# Designing a minibinder against interleukin-37

The target is isoform A of interleukin-37: MSGCDRRETETKGKNSFKKRLRGPKVKNLNPKKFSIHDQDHKVLVLDSGNLIAVPDKNYIRPEIFFALASSLSSASAEKGSPILLGVSKGEFCLYCDKDKGQSHPSLQLKKEKLMKLAAQKESARRPFIFYRAQVGSWNMLESAAHPGWFICTSCNCNEPVGVTDKFENRKHIEFSFQPVCKAEMSPSEVSD

The starting minibinder is: MSRFEAFLARYGGFRPGASKEEVIEFLRSQIAYYRRRVRAGINPEEARRRIALKEELLREVRAQ

Modelled complex:
Amino acid sequence: MSGCDRRETETKGKNSFKKRLRGPKVKNLNPKKFSIHDQDHKVLVLDSGNLIAVPDKNYIRPEIFFALASSLSSASAEKGSPILLGVSKGEFCLYCDKDKGQSHPSLQLKKEKLMKLAAQKESARRPFIFYRAQVGSWNMLESAAHPGWFICTSCNCNEPVGVTDKFENRKHIEFSFQPVCKAEMSPSEVSD
Amino acid sequence: MSRFEAFLARYGGFRPGASKEEVIEFLRSQIAYYRRRVRAGINPEEARRRIALKEELLREVRAQ
Repeated sequence: MSGCDRRETETKGKNSFKKRLRGPKVKNLNPKKFSIHDQDHKVLVLDSGNLIAVPDKNYIRPEIFFALASSLSSASAEKGSPILLGVSKGEFCLYCDKDKGQSHPSLQLKKEKLMKLAAQKESARRPFIFYRAQVGSWNMLESAAHPGWFICTSCNCNEPVGVTDKFENRKHIEFSFQPVCKAEMSPSEVSD
Repeated sequence: MSRFEAFLARYGGFRPGASKEEVIEFLRSQIAYYRRRVRAGINPEEARRRIALKEELLREVRAQ
């Protein structure tokens, strides 16, 4: 019997099972926090609402990503662990979808609270889910809604983060996740 | 806090110790990137909007 906002002490296992079948339970309300670097040592930053990859200079403030595990009934262990990704203190979530008039998916940010999204139905969460596949210390992030499309950076500096379905020498799809301590957070992230 | 330090705190992406020269260099590299997208016809209207934003920020930095 798990504590929820409106209930109760009745249940010895079975009861919570029925009331929770309509949608996922939010099991992890403490998102993991990290900065992200690509294999070319560029760091991901949020610049005027756009995720870009820039050289990791001492004057650059890395974006803090917030990740929550997010189950899928159709999940495949070989693809990795399904997660939701938030930026801007979890006020915007990354998702992969097609813009109107485009034939290919793109990486987008939607103003949607990470914690609210995590409580939604699987169908609502699926465009926002990426499979985290770890190989050594590197991570790949594949869109669940668009199989075969991976978060990527280009070989050029100061360019937007995107998605690609091709193994190209000019694209990086492997990322290092570096845990964040309080001292590395921006003043706005700390003083709020 | 100086006007430049207040600018850094408002516009994000830079640590408090960034210099004007570093910020100018970054903004100019971003403008150059979006100009390439305009020339290539890749989302050129959005690229033009981004250029205008970066040019305004550049003017603000230089006025400090």

All structures and binding outcomes here are computed rather than measured.

## Step 1: K54Q

Problem: Would K54Q, in the binder's helix 3, be predicted to mature affinity?

Solution: No, predicted affinity stays about flat. The starting design has no reliable pose, and the neutral glutamine only grazes target D47 and S48. The start remains the working design.

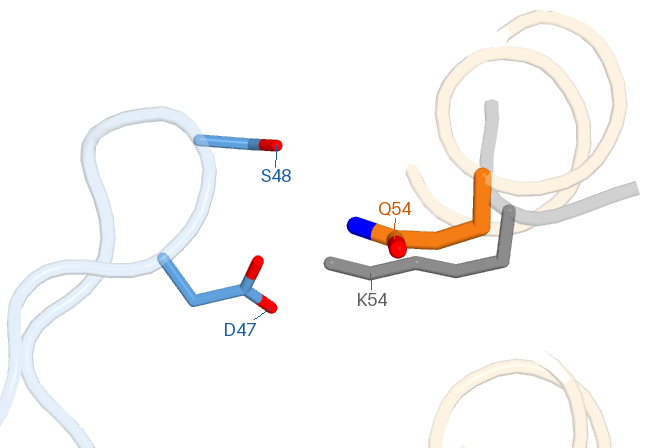
K54Q beside target D47 and S48, with the old side chain gray, the new one orange and target residues blue. Dashes in these pictures mark polar contacts in a single prediction; the text follows the consensus of the predictions, so the two can differ.

## Step 2: G13A

Problem: Would the loop swap G13A make a stronger or a weaker candidate?

Solution: Stronger, by prediction. A pose emerges in which A13 forms a backbone-to-backbone hydrogen bond with target R61. Alanine is less flexible than glycine and may steady the loop. G13A joins the working design.

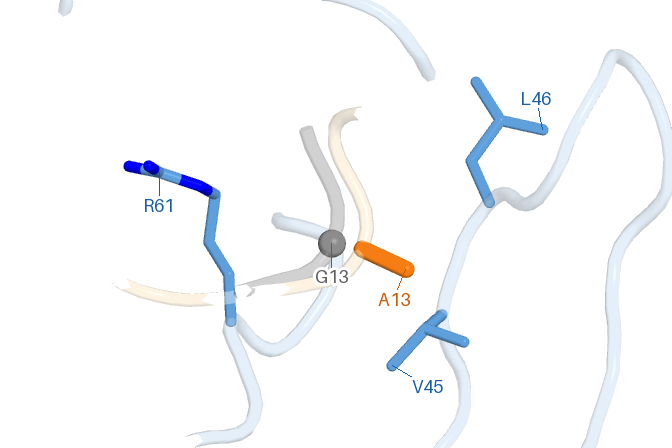
G13A with target V45, L46 and R61.

## Step 3: A18N, Y33A, R50E

Problem: This variant and the working design are predicted to bind about equally. True or false?

Solution: False; predicted binding is far worse, with no reliable pose. Previously, loop residue A18 brushed target Y59, Y33 in helix 2 rested on target E159 and P160, and R50 in helix 3 hydrogen-bonded to target S48 and N50. Removing a ring or reversing a charge could hurt, but neither is tested alone.

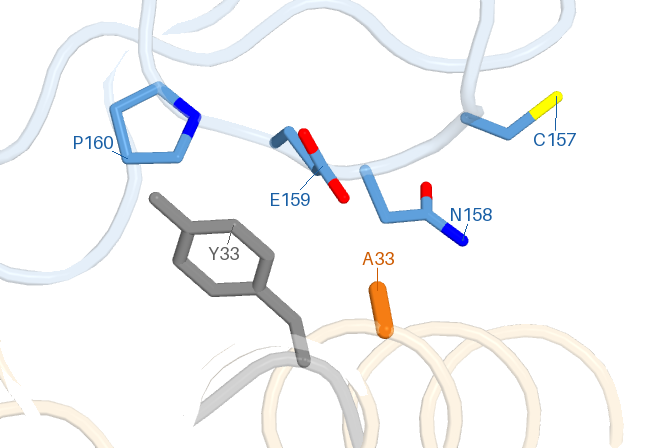
Y33A with target C157, N158, E159 and P160.

## Step 4: F26K

Problem: Is F26K, in helix 2, expected to improve affinity?

Solution: No, it sharply erodes predicted affinity. F26 lay against target D47, I52 and N158, and with lysine no dependable pose remains. A flexible, charged chain is probably a poor substitute for the ring's broad nonpolar surface.

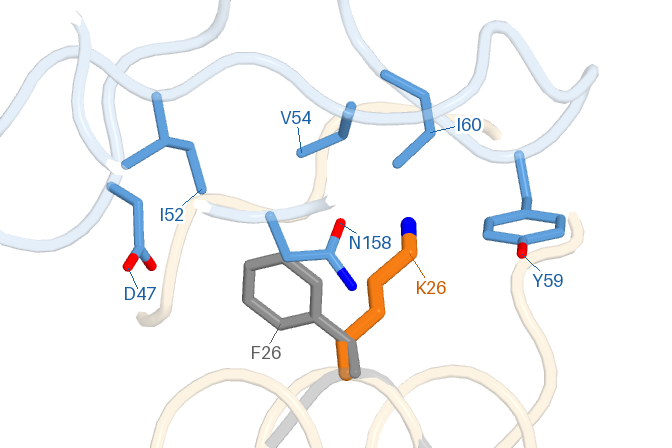
F26K laid onto the earlier design's pose, with target residues including D47, I52 and N158.

## Step 5: A13V, F14W, L53Y

Problem: Do these swaps make a stronger or a weaker candidate?

Solution: Much weaker, the prediction says, and the pose becomes uncertain. In the loop, A13 and F14 had hydrogen-bonded to target R61, with F14 also covering target Y59 and I60. L53, in helix 3, skimmed target S48. All three side chains grow, so crowding is plausible, though no single swap can be blamed.

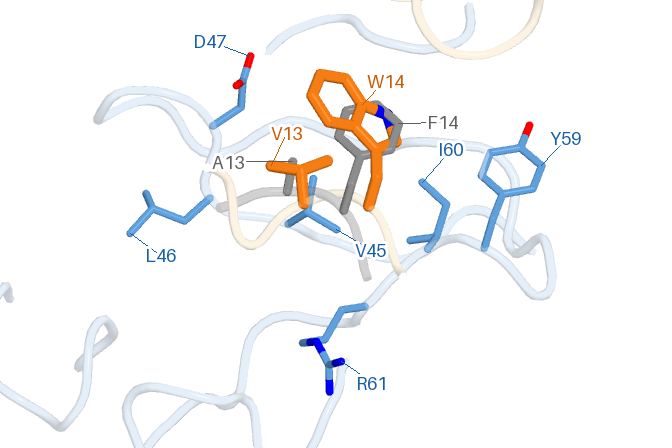
A13V and F14W with target residues including V45, Y59, I60 and R61.

## Step 6: Y33L

Problem: Y33L, in helix 2, leaves predicted binding about unchanged. True or false?

Solution: True. Tyrosine sat against target E159 and P160, whereas leucine sits against N158 and E159, and binder F26 loses touch with target N158. An aromatic ring seems optional here. The working design keeps Y33.

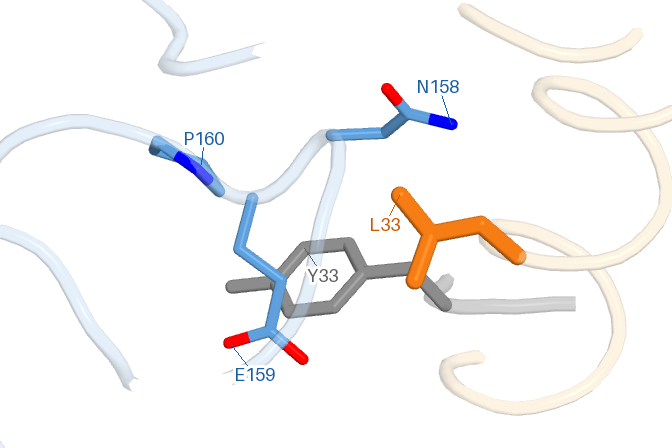
Y33L with target N158, E159 and P160.

## Step 7: Y11R, G12Q, F26S

Problem: Would these swaps count as affinity-maturing in the prediction?

Solution: No, predicted affinity falls. In the loop, R11 replaces tyrosine's hydrogen bond to target D47 with a salt bridge, and Q12 reaches target L46 and S88. But little S26 hardly meets the surface F26 covered, and binder S29 and Q30 lose hydrogen bonds to target N158. These losses may outweigh the gains.

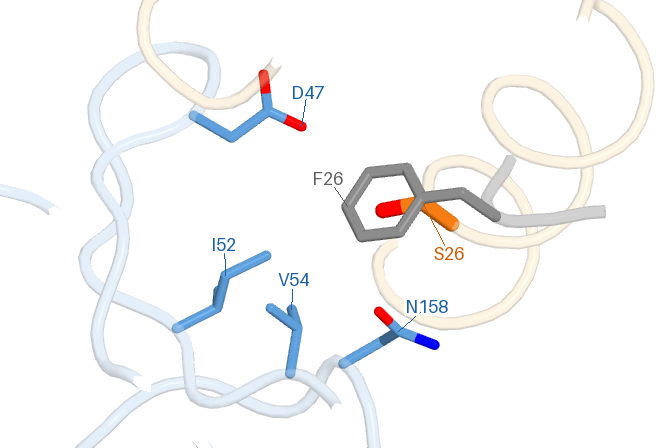
F26S with target D47, I52, V54 and N158.

## Step 8: F26E

Problem: Is the F26E variant, altered in helix 2, a stronger or a weaker candidate?

Solution: Weaker, as modelled. The pose shifts, and glutamate forms a salt bridge with target K57 and a hydrogen bond with target Y59. These apparently cannot make up for the ring's packing and the lost bonds from binder S29 and Q30 to target N158. F26 stays.

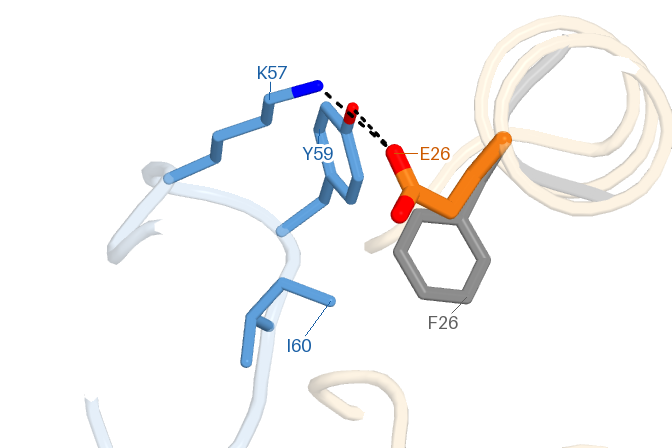
F26E with target K57, Y59 and I60, the old binder laid onto the new pose.

## Step 9: E22L

Problem: The helix 2 variant E22L is expected to bind about as well as the working design. True or false?

Solution: True, about equally. Glutamate and leucine both lean on target Y59, suggesting that this contact needs no charge. The swap is not kept.

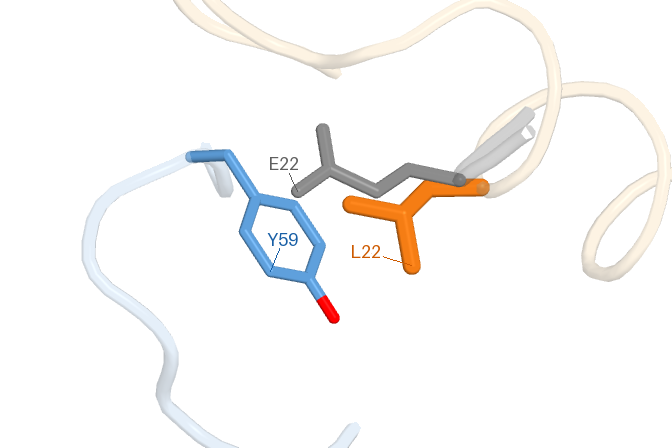
E22L with target Y59.

## Step 10: R50W

Problem: Would R50W, in helix 3, raise predicted affinity?

Solution: No, it stays roughly level. Arginine hydrogen-bonded to target N50 and the backbone of target S48, while tryptophan lies against both. Packing seems to compensate for the lost bonds. R50 remains.

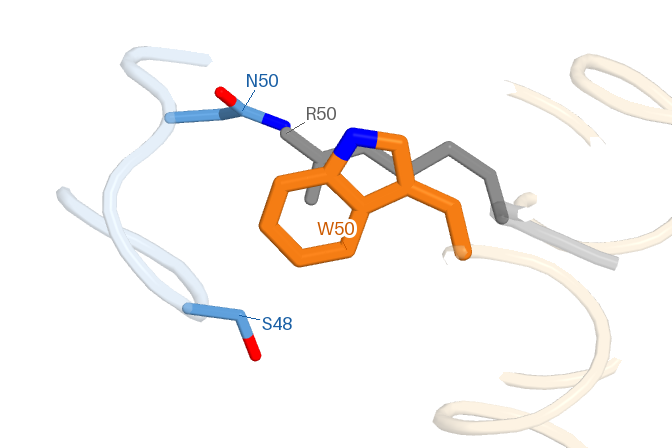
R50W with target S48 and N50.

## Step 11: F14L

Problem: Does the loop swap F14L give a stronger or a weaker candidate?

Solution: Far stronger, by prediction. Leucine keeps the contact with target Y59 but gives up those with I60 and R61. Meanwhile, binder A13 settles against target V45 and D47, and binder E25 gains a salt bridge to target K57, although F26 and Q30 lose some contacts. The smaller side chain may let the binder seat better. F14L enters the working design.

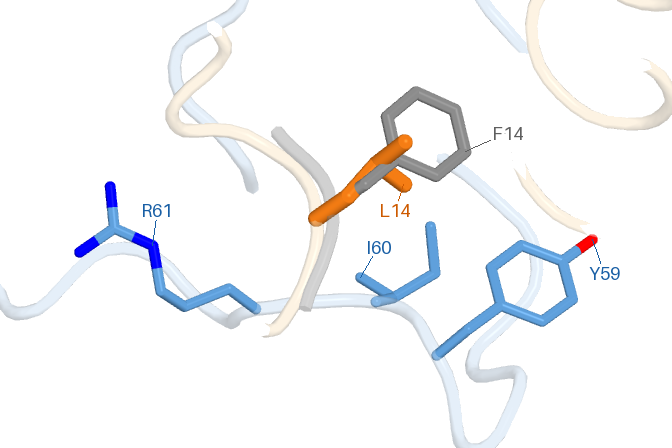
F14L with target Y59, I60 and R61.

## Step 12: A13G

Problem: Reverting the loop with A13G leaves predicted binding about the same. True or false?

Solution: False; it is far worse. The backbone bond to target R61 survives, but the methyl group's packing on target V45 and D47 vanishes. Binder Y11 also lets go of target D47, and E25 of target K57. As in step 2, alanine appears to support the loop, and it stays.

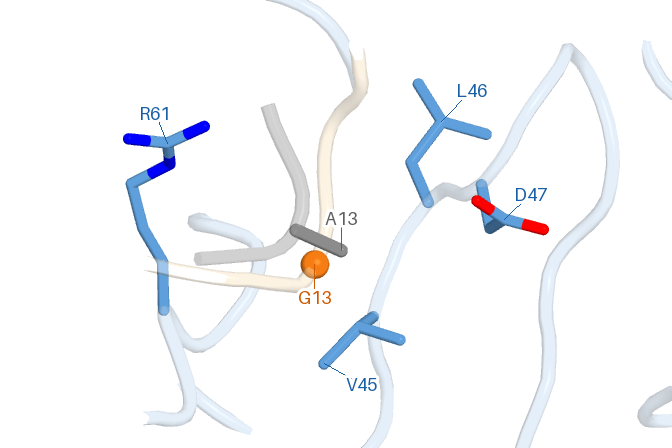
A13G with target V45, L46, D47 and R61.

## Step 13: S19T

Problem: Is the loop swap S19T predicted to mature affinity?

Solution: No, predicted affinity hardly moves. Neither residue touches the target consistently, and losing a hydrogen bond from binder Y33 to target E159 has little apparent cost. S19 is retained.

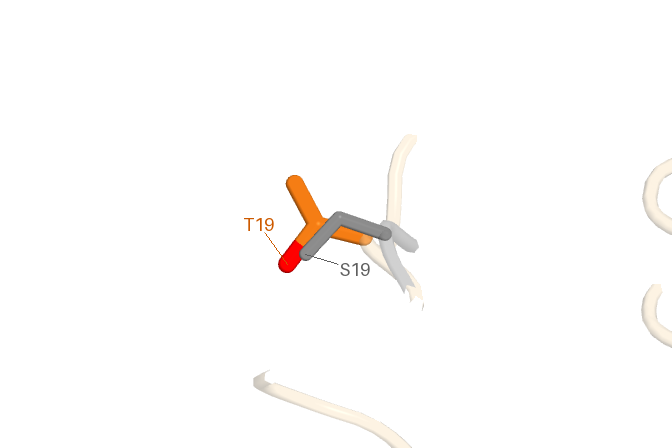
S19T, with no target residue close enough to be drawn.

## Step 14: E22D, R36E, R37Q

Problem: Do these helix 2 swaps yield a stronger or a weaker candidate?

Solution: Stronger, according to the prediction. D22 still leans on target Y59, position 36 has no lasting target contact either way, and Q37 drops arginine's faint touch on target E159. The binder becomes more negative, but the contacts do not explain the gain or single out a swap. All three carry forward.

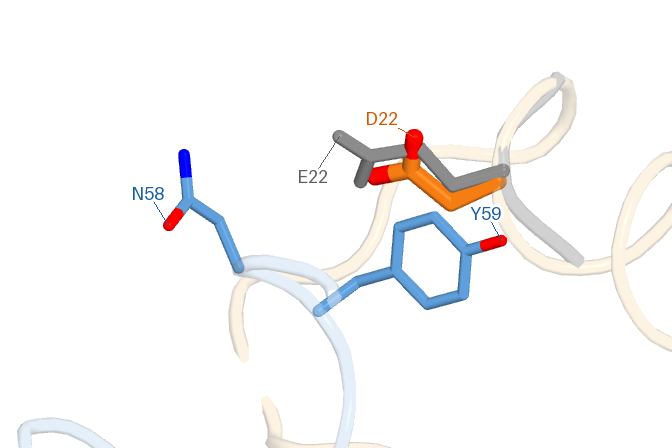
E22D with target N58 and Y59.

## Step 15: Y11M

Problem: The loop variant Y11M and the working design should bind about equally in the prediction. True or false?

Solution: False; the variant is predicted to bind better. Tyrosine's hydrogen bond to target D47 disappears, methionine makes no persistent target contact, and binder F26 leaves target V54. These changes do not account for the improvement. Y11M joins the working design.

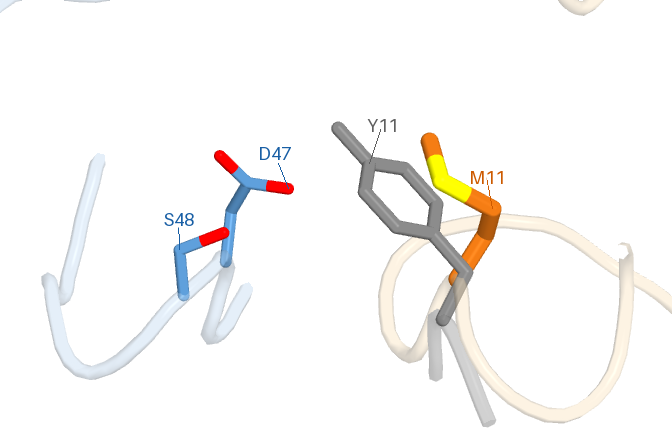
Y11M with target D47 and S48.

## Step 16: S29A

Problem: Would S29A, in helix 2, be expected to strengthen affinity?

Solution: No, predicted affinity is much the same. Serine hydrogen-bonded to target N158, which alanine only brushes, and binder Q30 loses its bond to target D47. Such bonds may add little because water competes for them. S29 stays.

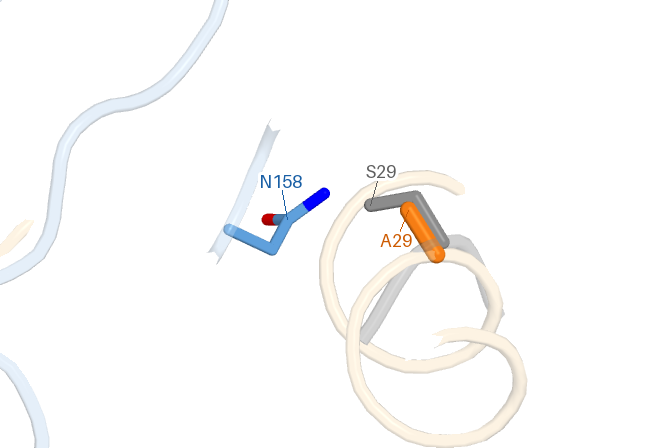
S29A with target N158.

## Step 17: L53K

Problem: Does L53K, in helix 3, make a stronger or a weaker candidate?

Solution: Neither; it is predicted to be about equivalent. Both side chains merely skim target S48, so this position likely has room for a charge. Binder R50 loses its bond to that serine's backbone without evident harm. L53 is kept.

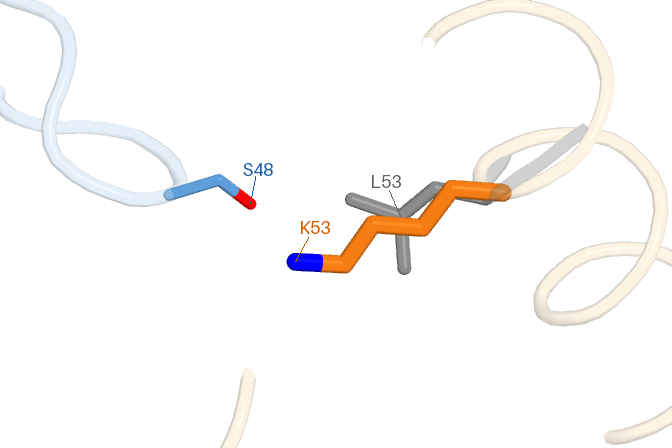
L53K with target S48.

## Step 18: D22M, E25K, Y34K

Problem: These helix 2 swaps leave predicted binding about unchanged. True or false?

Solution: False; it is far worse. M22 still meets target Y59, but K25 loses glutamate's salt bridge to target K57 and its hydrogen bond and packing with Y59. K34 loses a slight contact with target N50. Charge reversal facing target K57 is the likeliest cause, though it is not isolated. None is kept.

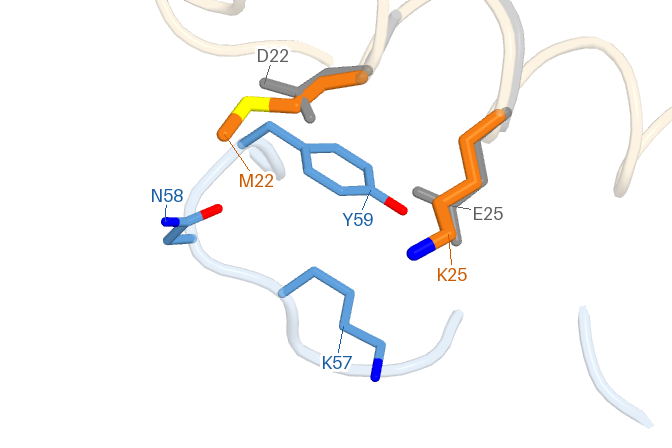
E25K and D22M with target K57, N58 and Y59.

## The resulting design

The best design comes from step 15 and carries Y11M, G13A, F14L, E22D, R36E and R37Q. It has a confidently modelled interface and is predicted to bind far better than the start.

Its sequence is: MSRFEAFLARMGALRPGASKEDVIEFLRSQIAYYREQVRAGINPEEARRRIALKEELLREVRAQ

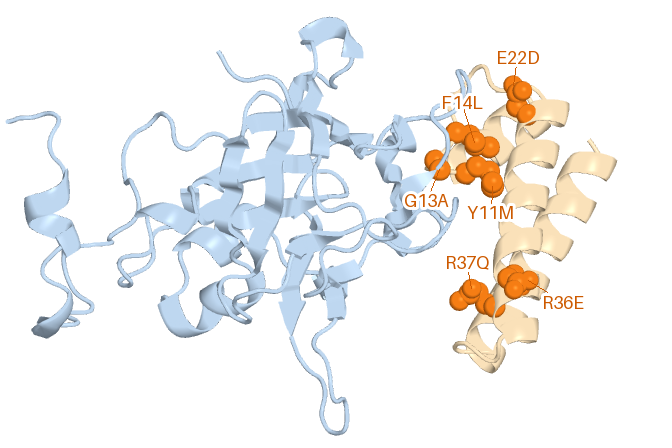
The final complex, with the target pale blue, the binder pale orange and side chains that differ from the start as orange spheres.

## What this target wants

In the binder's loop, the predictions favor alanine at 13, touching target V45 and bonding to the R61 backbone, and leucine at 14 against target Y59. Binder R15, never varied, runs along target N58 to R61. Methionine is preferred to tyrosine at 11, for unclear reasons.

In helix 2, they favor F26 against target D47 and I60, and probably an acidic residue at 25 facing target K57 and Y59. Binder S29, Q30 and Y33 meet the target's N158 loop, while R50 and K54 in helix 3 reach its D47 to N50 region. Positions 22, 29, 33, 50 and 53 each tolerate a quite different side chain.

The predictions argue against glycine at 13 and a charge at 26 and, less certainly, against serine at 26, extra bulk at 13 and 14, and lysine at 25.